Scientist: An arginine projects from a helix in this site, among hydrophobic side chains and charges of both signs. The target is a thioredoxin domain-containing protein from Alphaproteobacteria, and the binder is a nanobody, numbered sequentially along its chain.

Target: MYLILKIFLFCLLTYNSISKEEFKSNSKLELLIEEYLLNNPEIIIKSLENYRNKQEAKIEEESKYFINDYYDRKIYETLPYTGNTSAQIVVTEFIDYNCGYCKKTLKVINELLRRNNNIKVVFIDFPILSETSYTAAKAALAAFEQDAYFEFHTELLTGNRDFSKSFIIDLAKKLKLDVKKFKEDMESSLISEKLEKNIKFARDLSIKGTPSFIIKKKVHPGAYDLKKLEEIIKNN

Starting nanobody: EVKLVESGGGLVQPGGSLRLSCAASGSLFSFNAIGWYRQTPGKQRDLVADINSFSITIYGDSVKGRFTISRDNTKNTVYLQMNSLKPEDTAVYYCYGWLRQSPPYWGQGTQVTVSS

Co-folded model of the target and the binder:
């Protein structure tokens, strides 16, 4: 309603004043801009959205090399997984065992795999939330060395979030793992190097949180319900 | 508003050492991780090292064993000790601050040149 009057005043001031009193017109212009933005806060919201979209597009372009390398060298074949071993569709999940949405995502992943026999889900342990996240990630990777990754993964997400060393050892015993090997693997250079590679890969992709997904060469941050996850898989 | 400022770059002979510093204008506790990438013209950026708020460190394969990252929270400064430098370490080194909820913060970069 008053925008037309402010535009008219702005045009009048800038058109006649800029060529003669450059220093003063900057001060008046700043006041007009401030008043316009205060009266039209949705433009600030839209400007922030445009900025975020530009940053996301830049990150996507910069991470394209690393995503292509992941698929071209089939690096996902070296990672823990669940689902059909012959599946053509690879869903990669970045996970931290202290992440609450990762627990909900486990239910979605189980239902996705029940409904779709051409999908496998690959896990990248990405411990970012606490020091016990590292302990849990090392334990899951130690269980991977004994072909028990997904069983251990499930227990970590559905059980008590204690992640003390005694809890982790008791879980290995419950799953009937070789406990001596499990303890040795948790402290091994092999597993620390796998975890470093996971963290480096997430950094290279600018992945900020968990869960995050790679589906058909694209990063999808956040948690998704089953319908949305199936749409992402179908439409790519 | 947090800014990251690198210092300590320069020219060094092969086998030599440099120490890079990255000073934050705000608290380092604001970052979930802080560290360095490096880049040579025409090549992909290469993660050198970072350290998280729990003092857990990661290193790139090409620098592991030669470089050490450390943090001084009282000075809001992260250090990269670079030993046994090689000509292939020549790059612009960028400090970055990693955050879960926003784009990373980047410093302006500091040149490291390893040359006889």

Colleague: That arginine is target R203, which forms a salt bridge with binder D50 and lies against binder Y96 and W98. Every structure and binding outcome here comes from prediction, not measurement.

Scientist: Taking the starting nanobody as the reference, what does I56R in CDR2 do?

Colleague: It gives a predicted gain. Isoleucine rests against target Y134, and arginine keeps that contact while adding a salt bridge to target E131. The new pairing probably outweighs the like charge of target K138 nearby. This design becomes the reference.

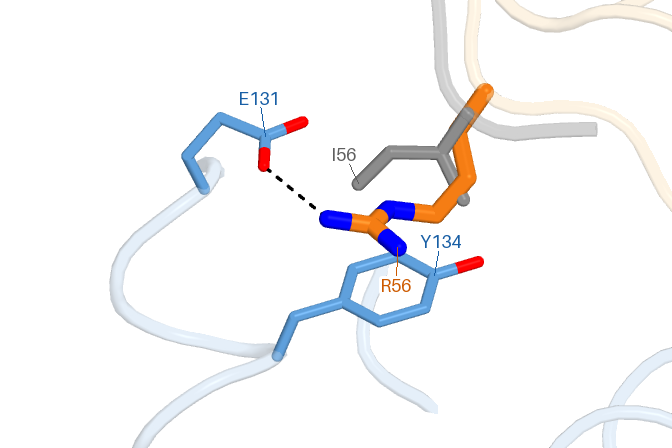
I56R is shown with target E131 and Y134, the old side chain in gray, the new in orange and target residues in blue. Throughout, dashed lines are the polar contacts of just the one model drawn; a bond that most other predictions lack is treated as absent in the text.

Scientist: And I58K, two positions along?

Colleague: The modelled interaction gets far weaker. Binder I58 lies against target E196 and I199, while the lysine design has no reliable placement. Lysine might seem a good partner for E196, but losing a branched hydrophobic group beside I199 may matter more.

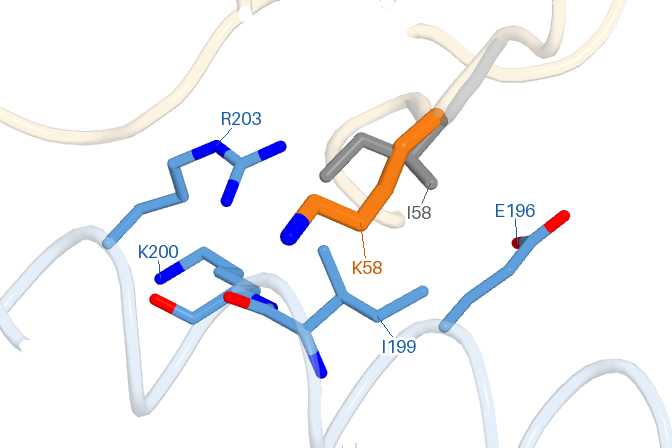
I58K is overlaid on the reference pose with target E196, I199, K200 and R203.

Scientist: What about F29S in CDR1?

Colleague: The prediction is essentially unchanged. Neither side chain keeps a steady contact with the target, which probably explains why the ring is dispensable. The reference keeps F29.

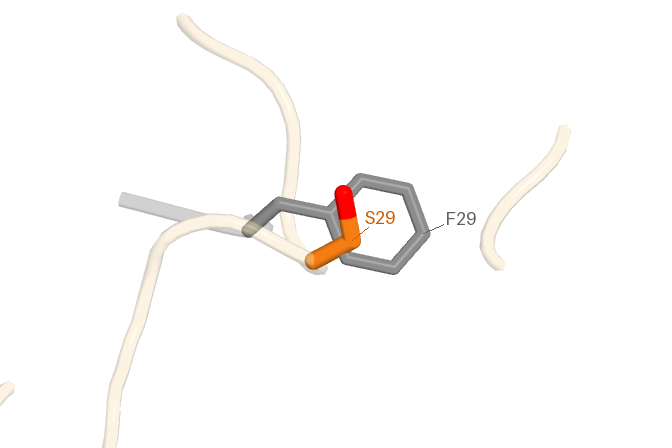
F29S is shown with no target residue close enough to draw.

Scientist: How does W98Y in CDR3 fare?

Colleague: It comes out about level in the calculation. Tryptophan contacts target F126, I128, R203, I207 and K208, and hydrogen-bonds to the I207 backbone. Tyrosine retains only the packing against R203 and K208. The contacts don't explain why that costs so little, and W98 stays.

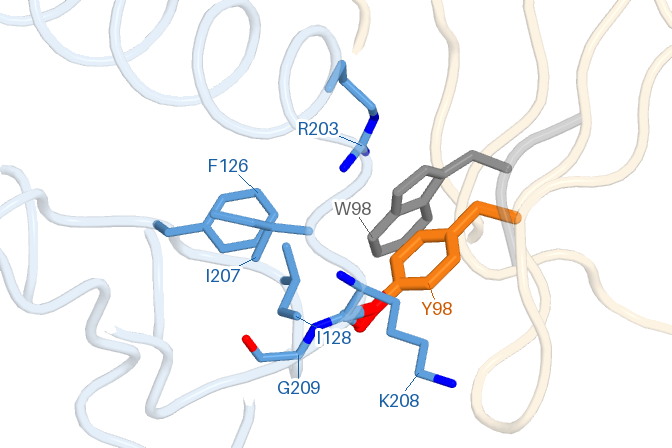
W98Y is shown with target F126, I128, R203, I207, K208 and G209.

Scientist: What happens with A33D in CDR1?

Colleague: It is strongly disfavored by the calculation. Alanine just grazes target R203, and with aspartate no dependable complex emerges. Despite the opposite charges, a carboxylate may be too large here, or too costly to strip of water.

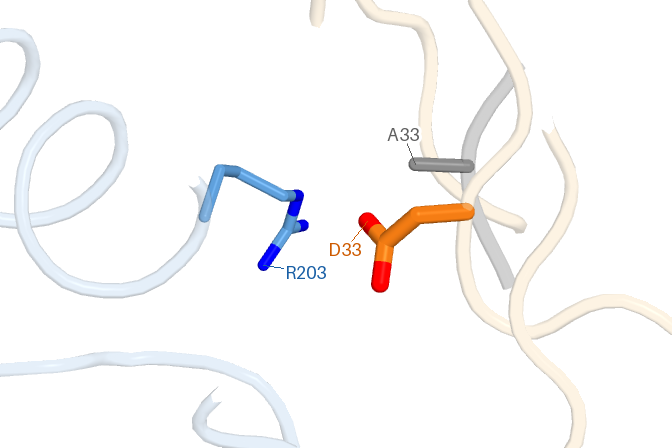
A33D is shown with target R203.

Scientist: Suppose D50Y and Y59S in CDR2 come together with L99P in CDR3.

Colleague: That is a large predicted loss, and the pose becomes uncertain. In the reference, D50 pairs with target R203, while Y59 and L99 only brush target E196 and K208, respectively. Removing the salt bridge is a plausible cause, but proline could also distort CDR3, so the blame can't be assigned.

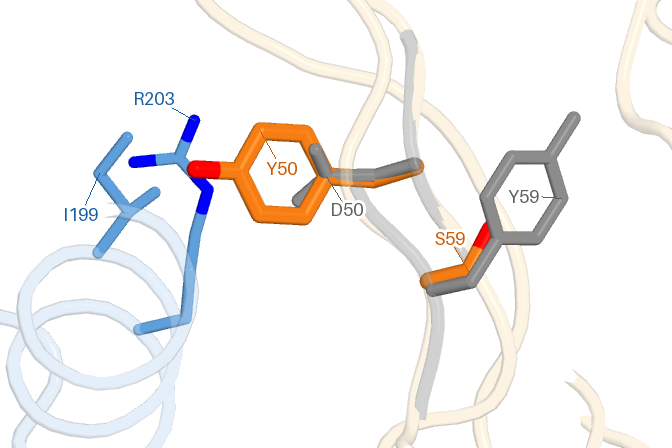
D50Y and Y59S are overlaid on the reference pose with target I199 and R203.

Scientist: And S102E in CDR3?

Colleague: The calculation shows no real change. Serine and glutamate alike merely skim target K208, and no salt bridge appears. A nearby opposite charge seems insufficient by itself, and the reference keeps serine.

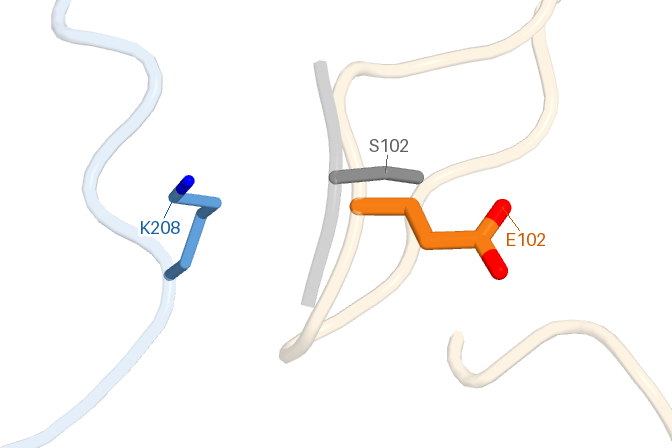
S102E is shown with target K208.

Scientist: What of R56V, combined with R100E and Q101Y in CDR3?

Colleague: The modelled interaction becomes much weaker, with no trustworthy pose. Valine cannot make the salt bridge from R56 to target E131, which may contribute. Binder R100 lightly touches target I128, L129 and K208, and binder Q101 grazes K208, but this design doesn't separate their effects.

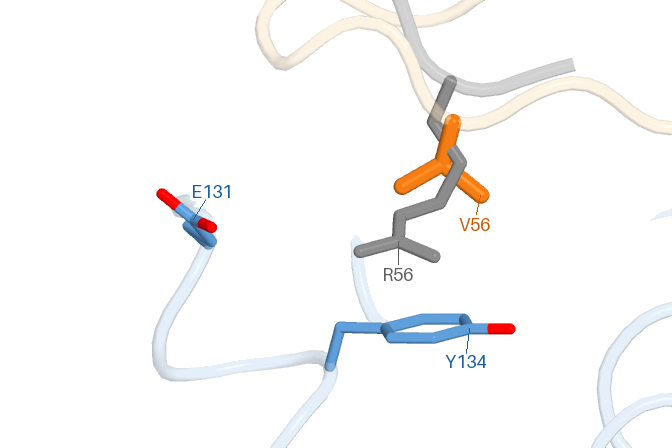
R56V is shown with target E131 and Y134.

Scientist: How about D50F and N52Q in CDR2, with Y96F in CDR3?

Colleague: The calculation heavily disfavors them and cannot place the nanobody reliably. In the reference, D50 and Y96 both meet target R203, while N52 brushes target Y134. Taking a charge and a hydroxyl from around the arginine may leave it short of polar partners, though no substitution is isolated.

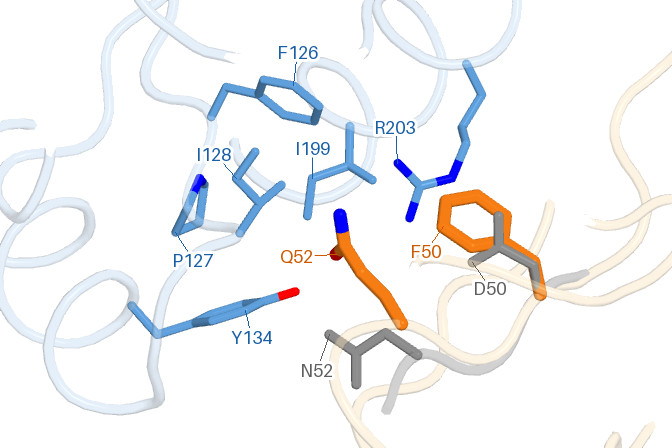
N52Q and D50F are overlaid on the reference pose with target F126, P127, I128, Y134, I199 and R203.

Scientist: What comes of I58D with L99Y and P104T in CDR3?

Colleague: A large predicted loss follows, leaving the new contacts unclear. Binder L99 and P104 only graze target K208 and S206, whereas I58 sits against target E196 and I199. Aspartate there could repel E196 and give up hydrophobic contact, although the other substitutions may contribute.

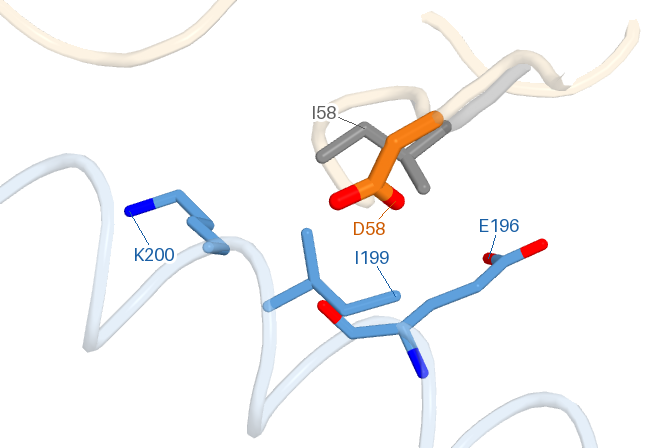
I58D is overlaid on the reference pose with target E196, I199 and K200.

Scientist: And D50Q by itself?

Colleague: The modelled interaction gets far weaker, and no convincing pose remains. Glutamine is polar, but longer and neutral, so it cannot reproduce the salt bridge to target R203. This isolates position 50 and, consistent with the tyrosine and phenylalanine designs, suggests that aspartate's charge and short reach matter.

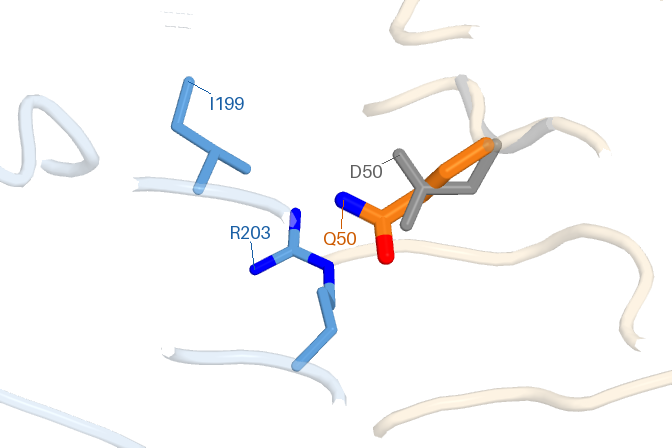
D50Q is overlaid on the reference pose with target I199 and R203.

Scientist: What about S53R in CDR2, with R100E and P103S in CDR3?

Colleague: Together they are favored by the calculation. S53 has no steady contact, while arginine there just reaches target I128. Position 100 brushes target I128, L129 and K208 before and after, and position 103 trades packing against target Q55 for light contact with I59 and K208. Glutamate may suit the neighborhood of K208 better than arginine, but these marginal contacts don't clearly explain the predicted gain. All three join I56R in the reference.

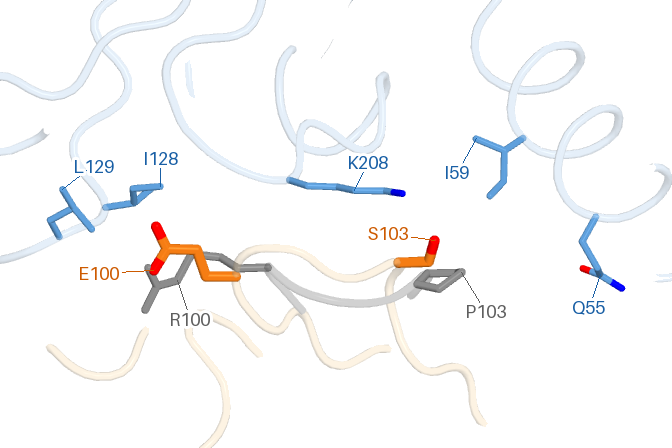
R100E and P103S are shown with target Q55, I59, I128, L129 and K208.

Scientist: From there, what do Y96Q, S102R and S103N in CDR3 do?

Colleague: They bring a large predicted loss and an unresolved pose. Binder Y96 lies against target R203, S102 grazes target K208, and S103 grazes both K208 and I59. Losing the ring beside R203 or adding positive charge near K208 could each be responsible.

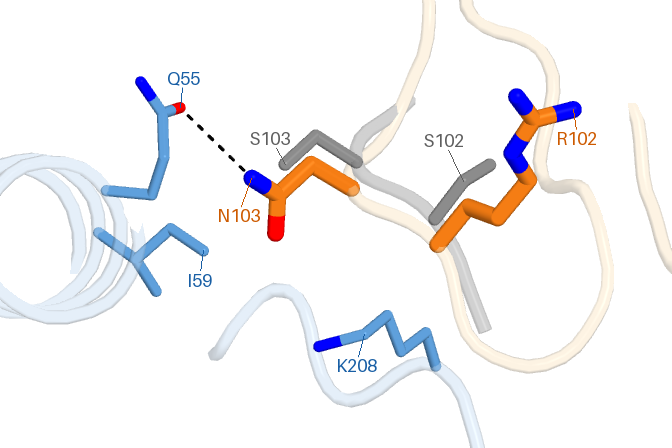
S103N and S102R are shown with target Q55, I59 and K208.

Scientist: How does I58F fare?

Colleague: It is sharply disfavored by the calculation. Isoleucine fits against target E196, I199 and K200, while the phenylalanine design has no dependable placement. Alongside the lysine and aspartate designs, this suggests that the position needs a compact shape as well as hydrophobicity.

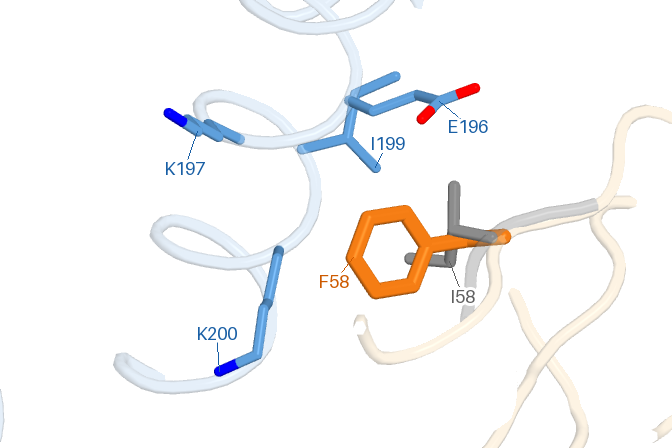
I58F is overlaid on the reference pose with target E196, K197, I199 and K200.

Scientist: And Y59K in CDR2, with E100K and Q101D in CDR3?

Colleague: The modelled interaction gets much weaker. Binder Y59 makes backbone hydrogen bonds with target E196 and K200, whereas lysine only grazes E196. Positions 100 and 101 lose steady contact, including the hydrogen bond between the backbones of Q101 and target K208. Binder W98 also loses target F126, I128 and its bond to the I207 backbone. New packing of R56 against target E131 and W98 against target S206 apparently cannot compensate. CDR3 may have shifted, but no single substitution can be blamed.

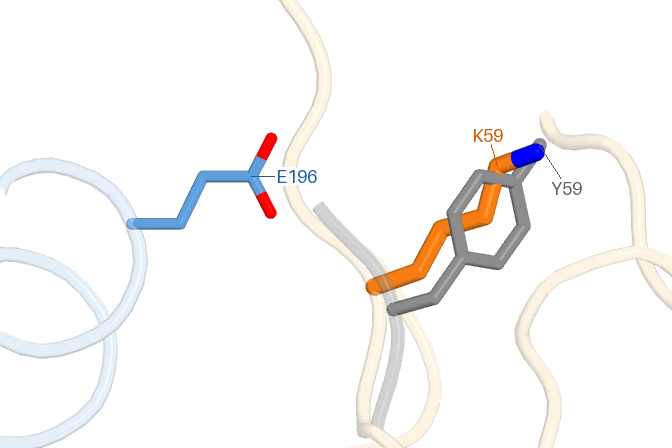
Y59K is shown with target E196.

Scientist: Which design is best overall?

Colleague: It is the reference carrying I56R, S53R, R100E and P103S. Its predicted gain over the start is large, with moderate confidence in the modelled interface.

Final nanobody: EVKLVESGGGLVQPGGSLRLSCAASGSLFSFNAIGWYRQTPGKQRDLVADINRFSRTIYGDSVKGRFTISRDNTKNTVYLQMNSLKPEDTAVYYCYGWLEQSSPYWGQGTQVTVSS

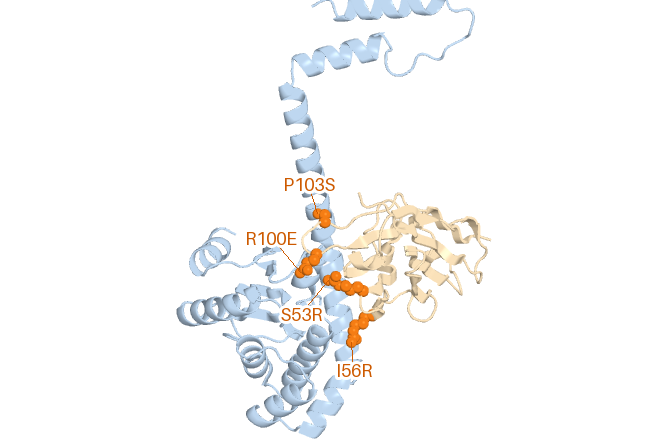
The whole final complex is shown with the target pale blue, the binder pale orange and side chains differing from the start as orange spheres.

Scientist: So what does this target want from a binder?

Colleague: The predictions favor aspartate at binder position 50 for target R203, compact hydrophobic isoleucine at 58 against target I199, and arginine at 56 for target E131 and Y134. R53, E100 and S103 are supported only as a set.

In CDR3, the favored model keeps an aromatic ring at 96 beside R203, another at 98, where tyrosine does about as well as tryptophan, and the backbone bond from Q101 to target K208. Framework Y37 and R45 hydrogen-bond to target D204, while binder R45, D61 and K64 pair with target E62, K200 and E196, though no substitution probes these.

The calculations argue against neutralizing binder position 50, putting charge or a bulky ring at 58, or placing aspartate at 33. They seem to reward a complementary charge only where the side chain also fits.